Side chains at the interface of a nanobody and Immunity protein 50

The target, Immunity protein 50: MNVKVADILDENRVVVQVERNEFIAEWDGDKPERNESYAVEMDIDDELIWKTNICFSSENDNVIIQKDKGIKIVAKLDYNSEDNLATLKVYDSIVLIDIEGIKQDISNEWVEINCDSIRVSNINL

The starting nanobody: QLQLVESGGGLVQAGGSMRLSCAASRNIANFVLGWHRQAPGKQRELVAKIYIGHTYEADSVKGRFTISRDNTKNTVYLQMNSLKVEDTAVYYCAAFDLSLGEDYWGQGTQVTVSS

Folding the sequences together gives this model.
Amino acid sequence: MNVKVADILDENRVVVQVERNEFIAEWDGDKPERNESYAVEMDIDDELIWKTNICFSSENDNVIIQKDKGIKIVAKLDYNSEDNLATLKVYDSIVLIDIEGIKQDISNEWVEINCDSIRVSNINL
Amino acid sequence: QLQLVESGGGLVQAGGSMRLSCAASRNIANFVLGWHRQAPGKQRELVAKIYIGHTYEADSVKGRFTISRDNTKNTVYLQMNSLKVEDTAVYYCAAFDLSLGEDYWGQGTQVTVSS
């Protein structure tokens, strides 16, 4: 996905903009420049536990909200219990995640994730 | 336009404490706010930043200075404890509008730490 690095908070953290949402991300890669756009991969490093910090959502639109403690993500989930493959569709990008304690197949359903951090990795060579 | 007005500076003894305030002319809730300082003959340096509830303090002041904000008063604060002579500088309030990509600066307030 393409993000704008709107500001640099410290050596490891940036404020990113995607689709009019601003949130804090951990930056993985060469130091970014303020107000520049990058192609990135997004990762959620938190341990995601079904019905604890990831659950069905009644919201039906992508959103990433920065809170005082943590980040709320609403996205579509596909989960196949046979191969234990979970993918989020976040805007125009696919994010691979691991979910503990999920025991049902999920096809293109909206979920809400509450996590502590998002990591973005610069994929421009 | 956004106007920023610093206050709370002055003379303080080493080891003392001081609180700086920066009043904004309008809502700053979605801004990256910060304090910078410039000692005589030196470049302006970042002291602290705050975005929402997330803070950063520079290594030179970590554990001594704390940035905070009060959105109901459109005000950002710098609590300075255990002040050292090397903290003597003009302190500037800064606000960055993430939506417009624009920086705003106050006029500065003098902090002088005497030995």

The site lay mostly on strands, where the target's nonpolar L9, V15 and I24 sat among charged D7, D10, R13 and E22. Target loops added R34, K67 and D68. The binder met this surface mainly through CDR2 and CDR3, pairing its K49 with target D7 and its D103 with target R34. Numbering is sequential along each chain and follows no antibody scheme. All structures and outcomes were computed, with binding judged from modelled complexes rather than measured. Each candidate carried binder mutations made on the best design so far, called the reference.

The first candidate combined I52F in CDR2 with G101A in CDR3, and its predicted affinity was higher. Isoleucine had lain against target Q66 and D68, and the larger phenylalanine reached K67 as well. Nearby, binder H54 exchanged hydrogen bonds to target Q66 and the D68 backbone for one to R13. Position 101 made no lasting contact in either form, so the ring seemed the likelier cause, though this pair could not establish it. Both mutations were kept.

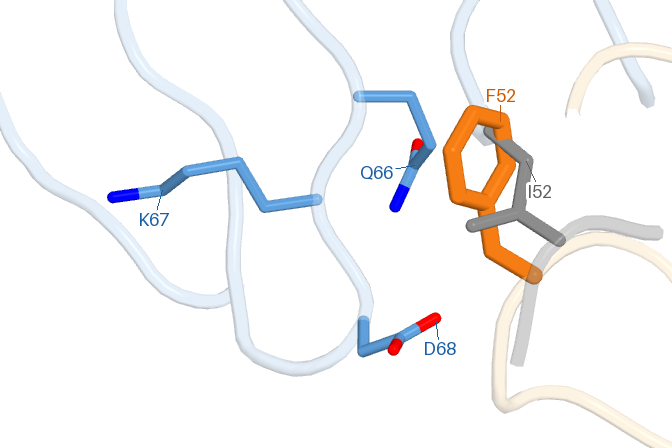
I52F beside target Q66, K67 and D68, with the old side chain gray, the new one orange and target residues blue. The close-ups each come from a single predicted structure, whose polar contacts are dashed; the discussion ignores those that don't recur across predictions.

Y51H and H54L, both in CDR2, gave a much lower predicted affinity. Y51 had covered target V15 and I24, while H54 had touched I24 and bonded to R13. The candidate could not be placed reliably on the target, leaving its contacts unknown. A smaller, more polar histidine may have suited the nonpolar patch poorly, but either mutation could have been responsible.

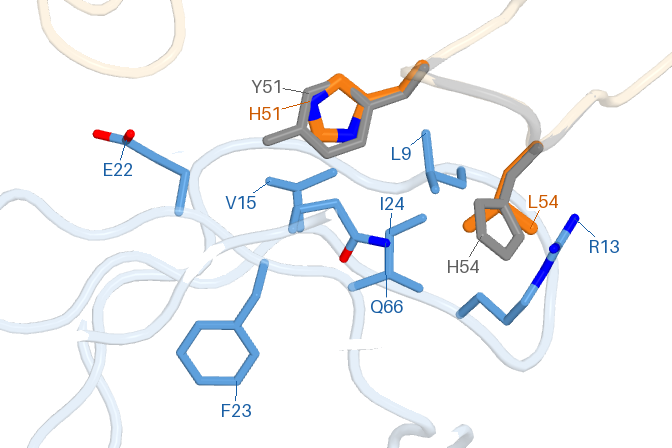
Y51H and H54L laid onto the reference pose, near target R13, V15 and I24.

With G53N in CDR2 and L98Y in CDR3, predicted affinity fell steeply. G53 had only grazed target D68, whereas L98 had rested against target A6, V15 and E22, its backbone bonded to Q17. No dependable binding arrangement emerged. Both replacements added bulk, so crowding was plausible at either position.

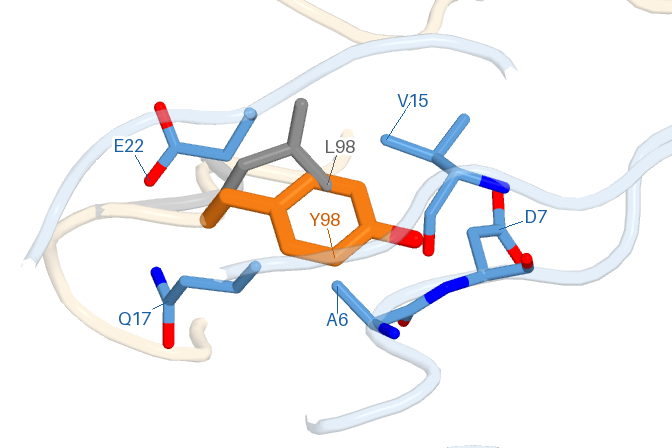
L98Y superimposed on the reference pose, with target A6, V15, Q17 and E22.

H54A, alone in CDR2, made predicted affinity much higher. Histidine had hydrogen-bonded to target R13 and leaned on I24, and alanine merely brushed L9, R13 and I24. The contacts did not explain the gain. Perhaps fitting a bulky polar ring there had cost more than its hydrogen bond returned. This candidate became the reference.

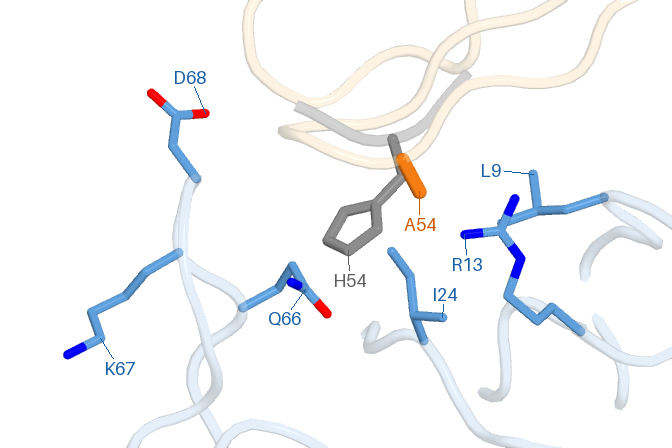
H54A among target L9, R13, I24 and Q66.

Next came Y56I in CDR2, for which predicted affinity was far lower. Tyrosine had lain against target D10, but isoleucine met D7 and L9 instead. The backbone hydrogen bond from binder T55 to target R13 disappeared, as did the salt bridge from binder D103 to target R34. Losses in two loops suggested that the branched, nonpolar residue had shifted the seating of the whole binder.

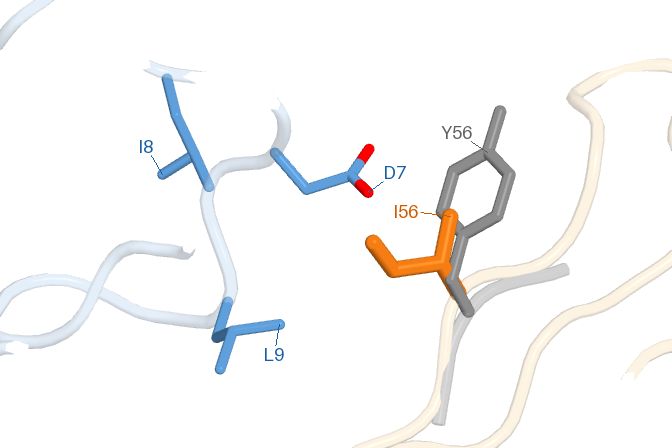
Y56I near target D7, I8 and L9, with the earlier binder laid onto the new pose.

The CDR3 pair F96V and L98Q lowered predicted affinity greatly. F96 had contacted target D7 and R34, and L98 had contacted target A6, V15 and E22. The new model was too uncertain to show what replaced these contacts. Shortening one hydrophobic side chain and making the other polar probably weakened the loop's packing, although the two effects could not be separated.

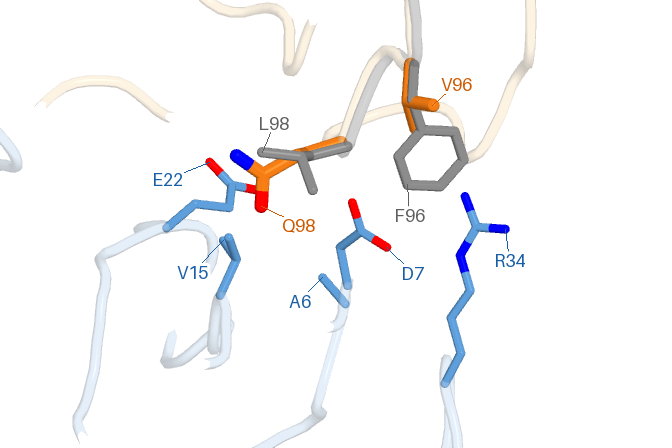
F96V and L98Q placed on the reference pose, beside target A6, D7, V15, E22 and R34.

F31D in CDR1 raised predicted affinity and was carried forward. Neither residue touched the target consistently, so direct contacts offered no explanation. The backbone hydrogen bond between binder L98 and target Q17, which had lapsed in the reference, returned. An indirect effect on the loops was possible but unproven.

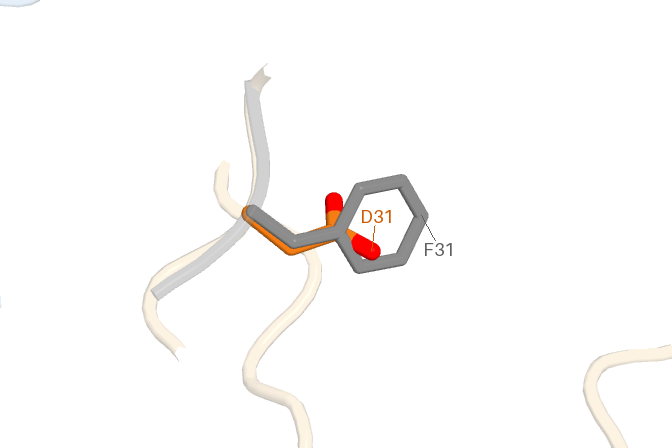
F31D, with no target residue close enough to be drawn.

Predicted affinity was much lower for K49L with F52H, both in CDR2. Lysine had formed a salt bridge with target D7 and a hydrogen bond to the I8 backbone. Leucine could supply neither and kept only the contact with L9. Histidine at 52 touched target Q66 but gave up K67 and D68. Removing the positive partner of an acidic residue was a likely cost, though the reduced ring contact may have shared in it.

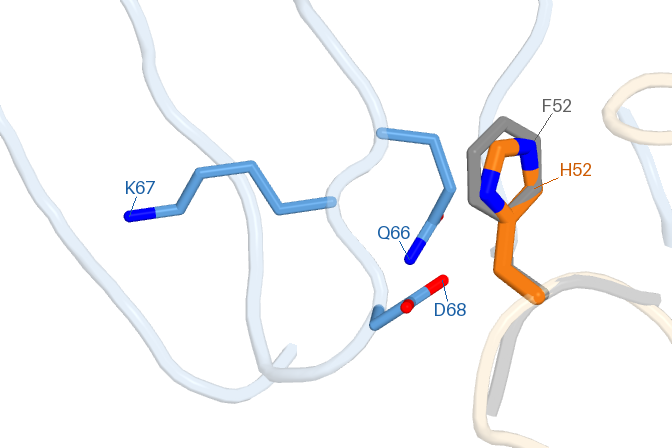
F52H alongside target Q66, K67 and D68.

The single CDR3 mutation L98S sent predicted affinity sharply lower. Serine made a hydrogen bond to target E22, but lost leucine's packing against V15 and E22 and the backbone bond to Q17. The position appeared to need nonpolar bulk, for which a small hydroxyl group was a poor substitute.

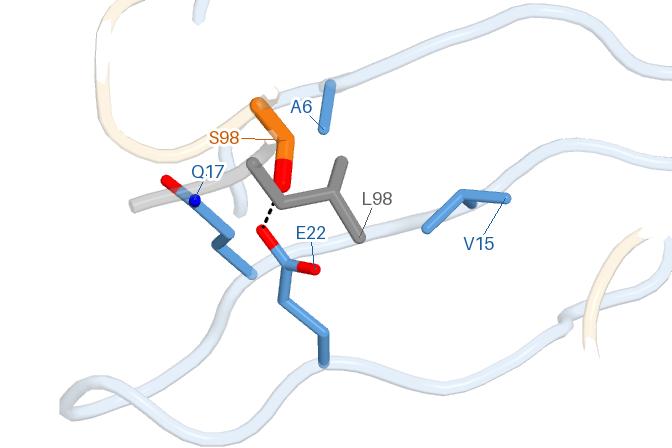
L98S with target A6, V15, Q17 and E22.

Y56N in CDR2 and F96L in CDR3 together yielded a higher predicted affinity, and both entered the reference. Asparagine retained tyrosine's contact with target D10 and added a hydrogen bond to the L9 backbone. Leucine lay against target D7 and R34, as phenylalanine had. The new bond was the visible difference, but this comparison alone could not assign the credit.

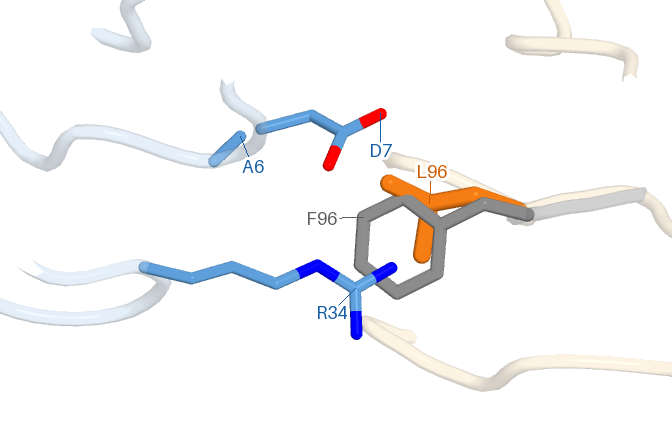
F96L next to target A6, D7 and R34.

Restoring tyrosine with N56Y left predicted affinity about the same, and the reference kept asparagine. The bond to the target L9 backbone vanished while contact with D10 remained, so that bond seemed to be worth little. This pointed to F96L as the main source of the preceding gain, perhaps through a better fit against the same neighbours.

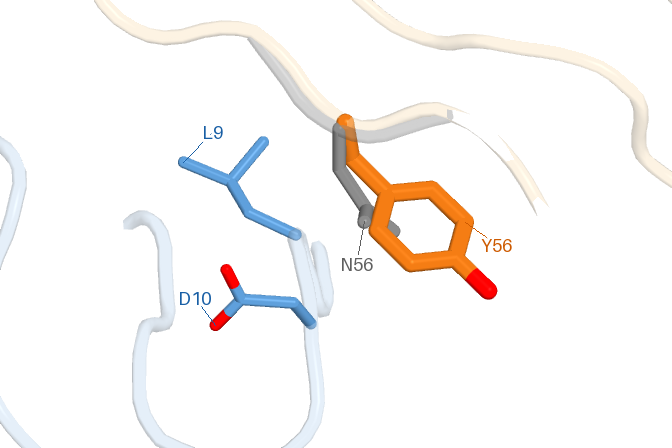
N56Y beside target L9 and D10.

A54G in CDR2 and L98G in CDR3 produced a far lower predicted affinity. Alanine had made only glancing contacts, while leucine had covered target V15 and E22. The model settled on no trustworthy placement. Loss of the leucine side chain fitted the serine result, although the glycines could also have loosened both loops.

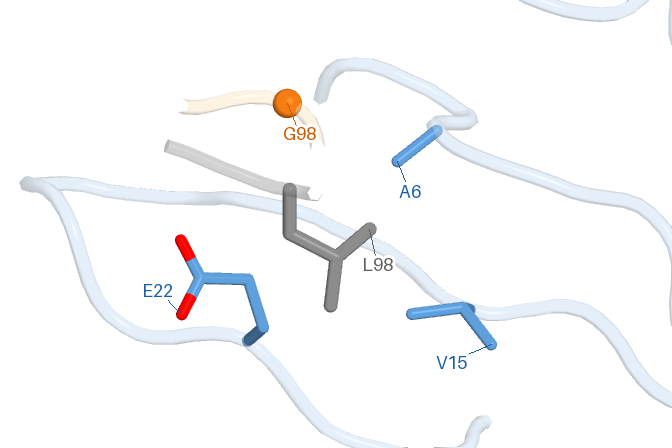
L98G overlaid on the reference pose, near target A6, V15 and E22.

With L98I, predicted affinity was essentially unchanged, and leucine stayed. Isoleucine held the contact with target E22 without the V15 contact or the backbone bond to Q17. Neither interaction therefore looked indispensable. Set beside serine, this suggested that a hydrophobic side chain of about leucine's size mattered more than its exact contacts.

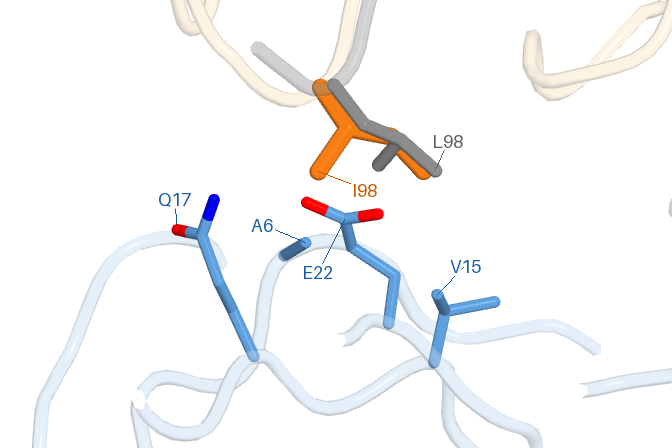
L98I among target A6, V15, Q17 and E22.

The CDR2 reversions F52I and N56Y gave a lower predicted affinity. Isoleucine touched target Q66 and K67 but not D68, and a salt bridge that the reference had formed between binder framework R69 and target D68 was lost. Tyrosine lay against target L9 and D10 without asparagine's hydrogen bond. Since N56Y alone had been neutral, the decline most likely came from removing the phenyl ring at 52.

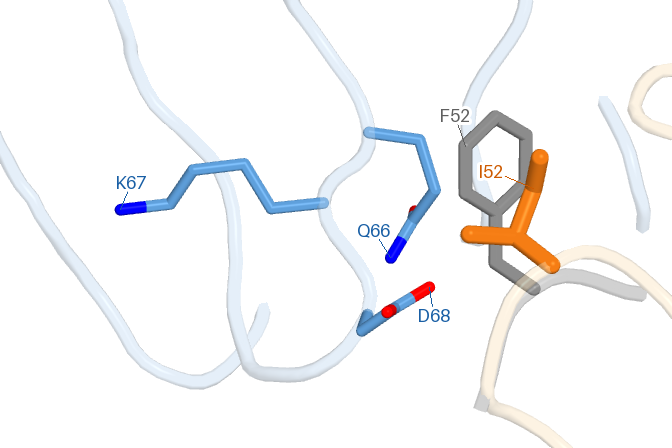
F52I with target Q66, K67 and D68.

When F52G in CDR2 was paired with D103P in CDR3, predicted affinity dropped a long way. Glycine left only a faint contact with target D68, and the bridge from binder R69 to that residue broke. Proline could not replace aspartate's salt bridge to target R34. Binder E102 took over that pairing, and the backbone of binder A101 bonded to target R34 and N35, but these additions evidently did not compensate.

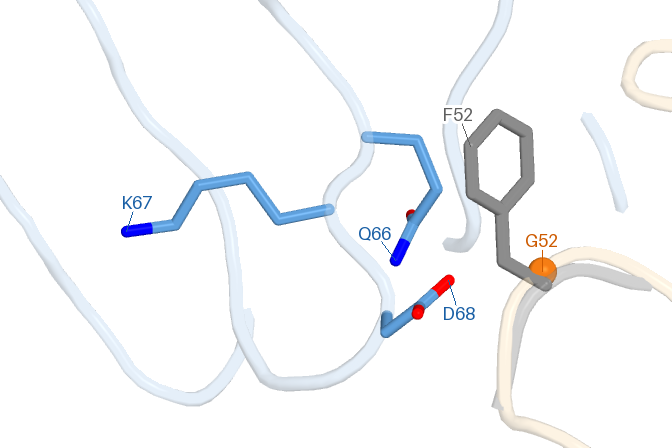
F52G near target Q66, K67 and D68.

T55M and N56Q, neighbours in CDR2, resulted in a much lower predicted affinity. Position 55 lost its backbone bond to target R13. Glutamine at 56 only skimmed target I8, whereas asparagine had engaged L9 and D10. Because methionine has the same backbone groups as threonine, the lost bond suggested that one or both longer side chains had displaced this segment.

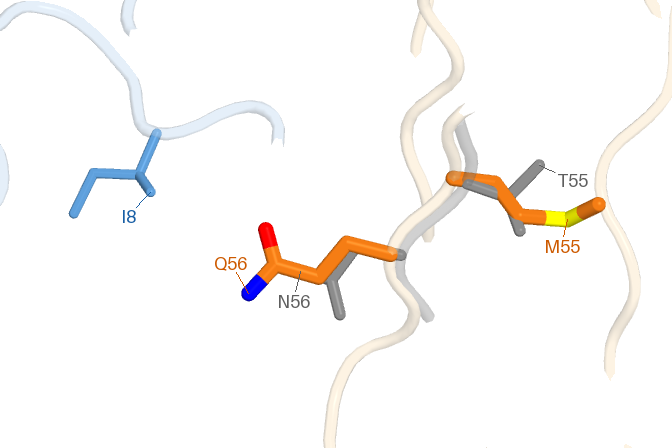
T55M and N56Q near target I8, with the earlier binder superimposed on the new pose.

The best design overall carried F31D, I52F, H54A, Y56N, F96L and G101A. Its predicted affinity was much higher than that of the start, and its interface was modelled with confidence.

Its sequence: QLQLVESGGGLVQAGGSMRLSCAASRNIANDVLGWHRQAPGKQRELVAKIYFGATNEADSVKGRFTISRDNTKNTVYLQMNSLKVEDTAVYYCAALDLSLAEDYWGQGTQVTVSS

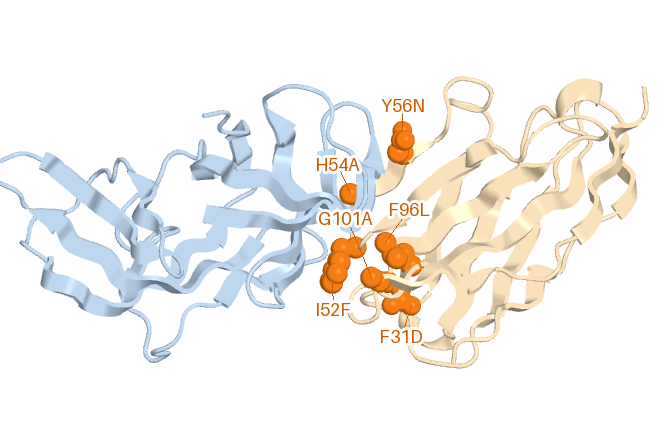
The whole final complex, with the target pale blue, the binder pale orange and side chains that differ from the start as orange spheres.

Against this target, the predictions favored nonpolar packing supported by matched charges. Binder Y51 covered target L9, V15 and I24, and phenylalanine at 52 spanned target Q66 to D68. In CDR3, leucine suited 96 and either leucine or isoleucine suited 98. Binder K49, R69 and D103 paired with target D7, D68 and R34, respectively. The models also preferred alanine to histidine at binder position 54, aspartate to phenylalanine at 31, and asparagine or tyrosine at 56, with the T55 backbone bonded to target R13. They disfavored isoleucine at 56, a small polar residue at 98, and combinations that removed the salt bridges or shrank the rings at 51 or 52. An added hydrogen bond was not, by itself, a reliable sign of higher predicted affinity.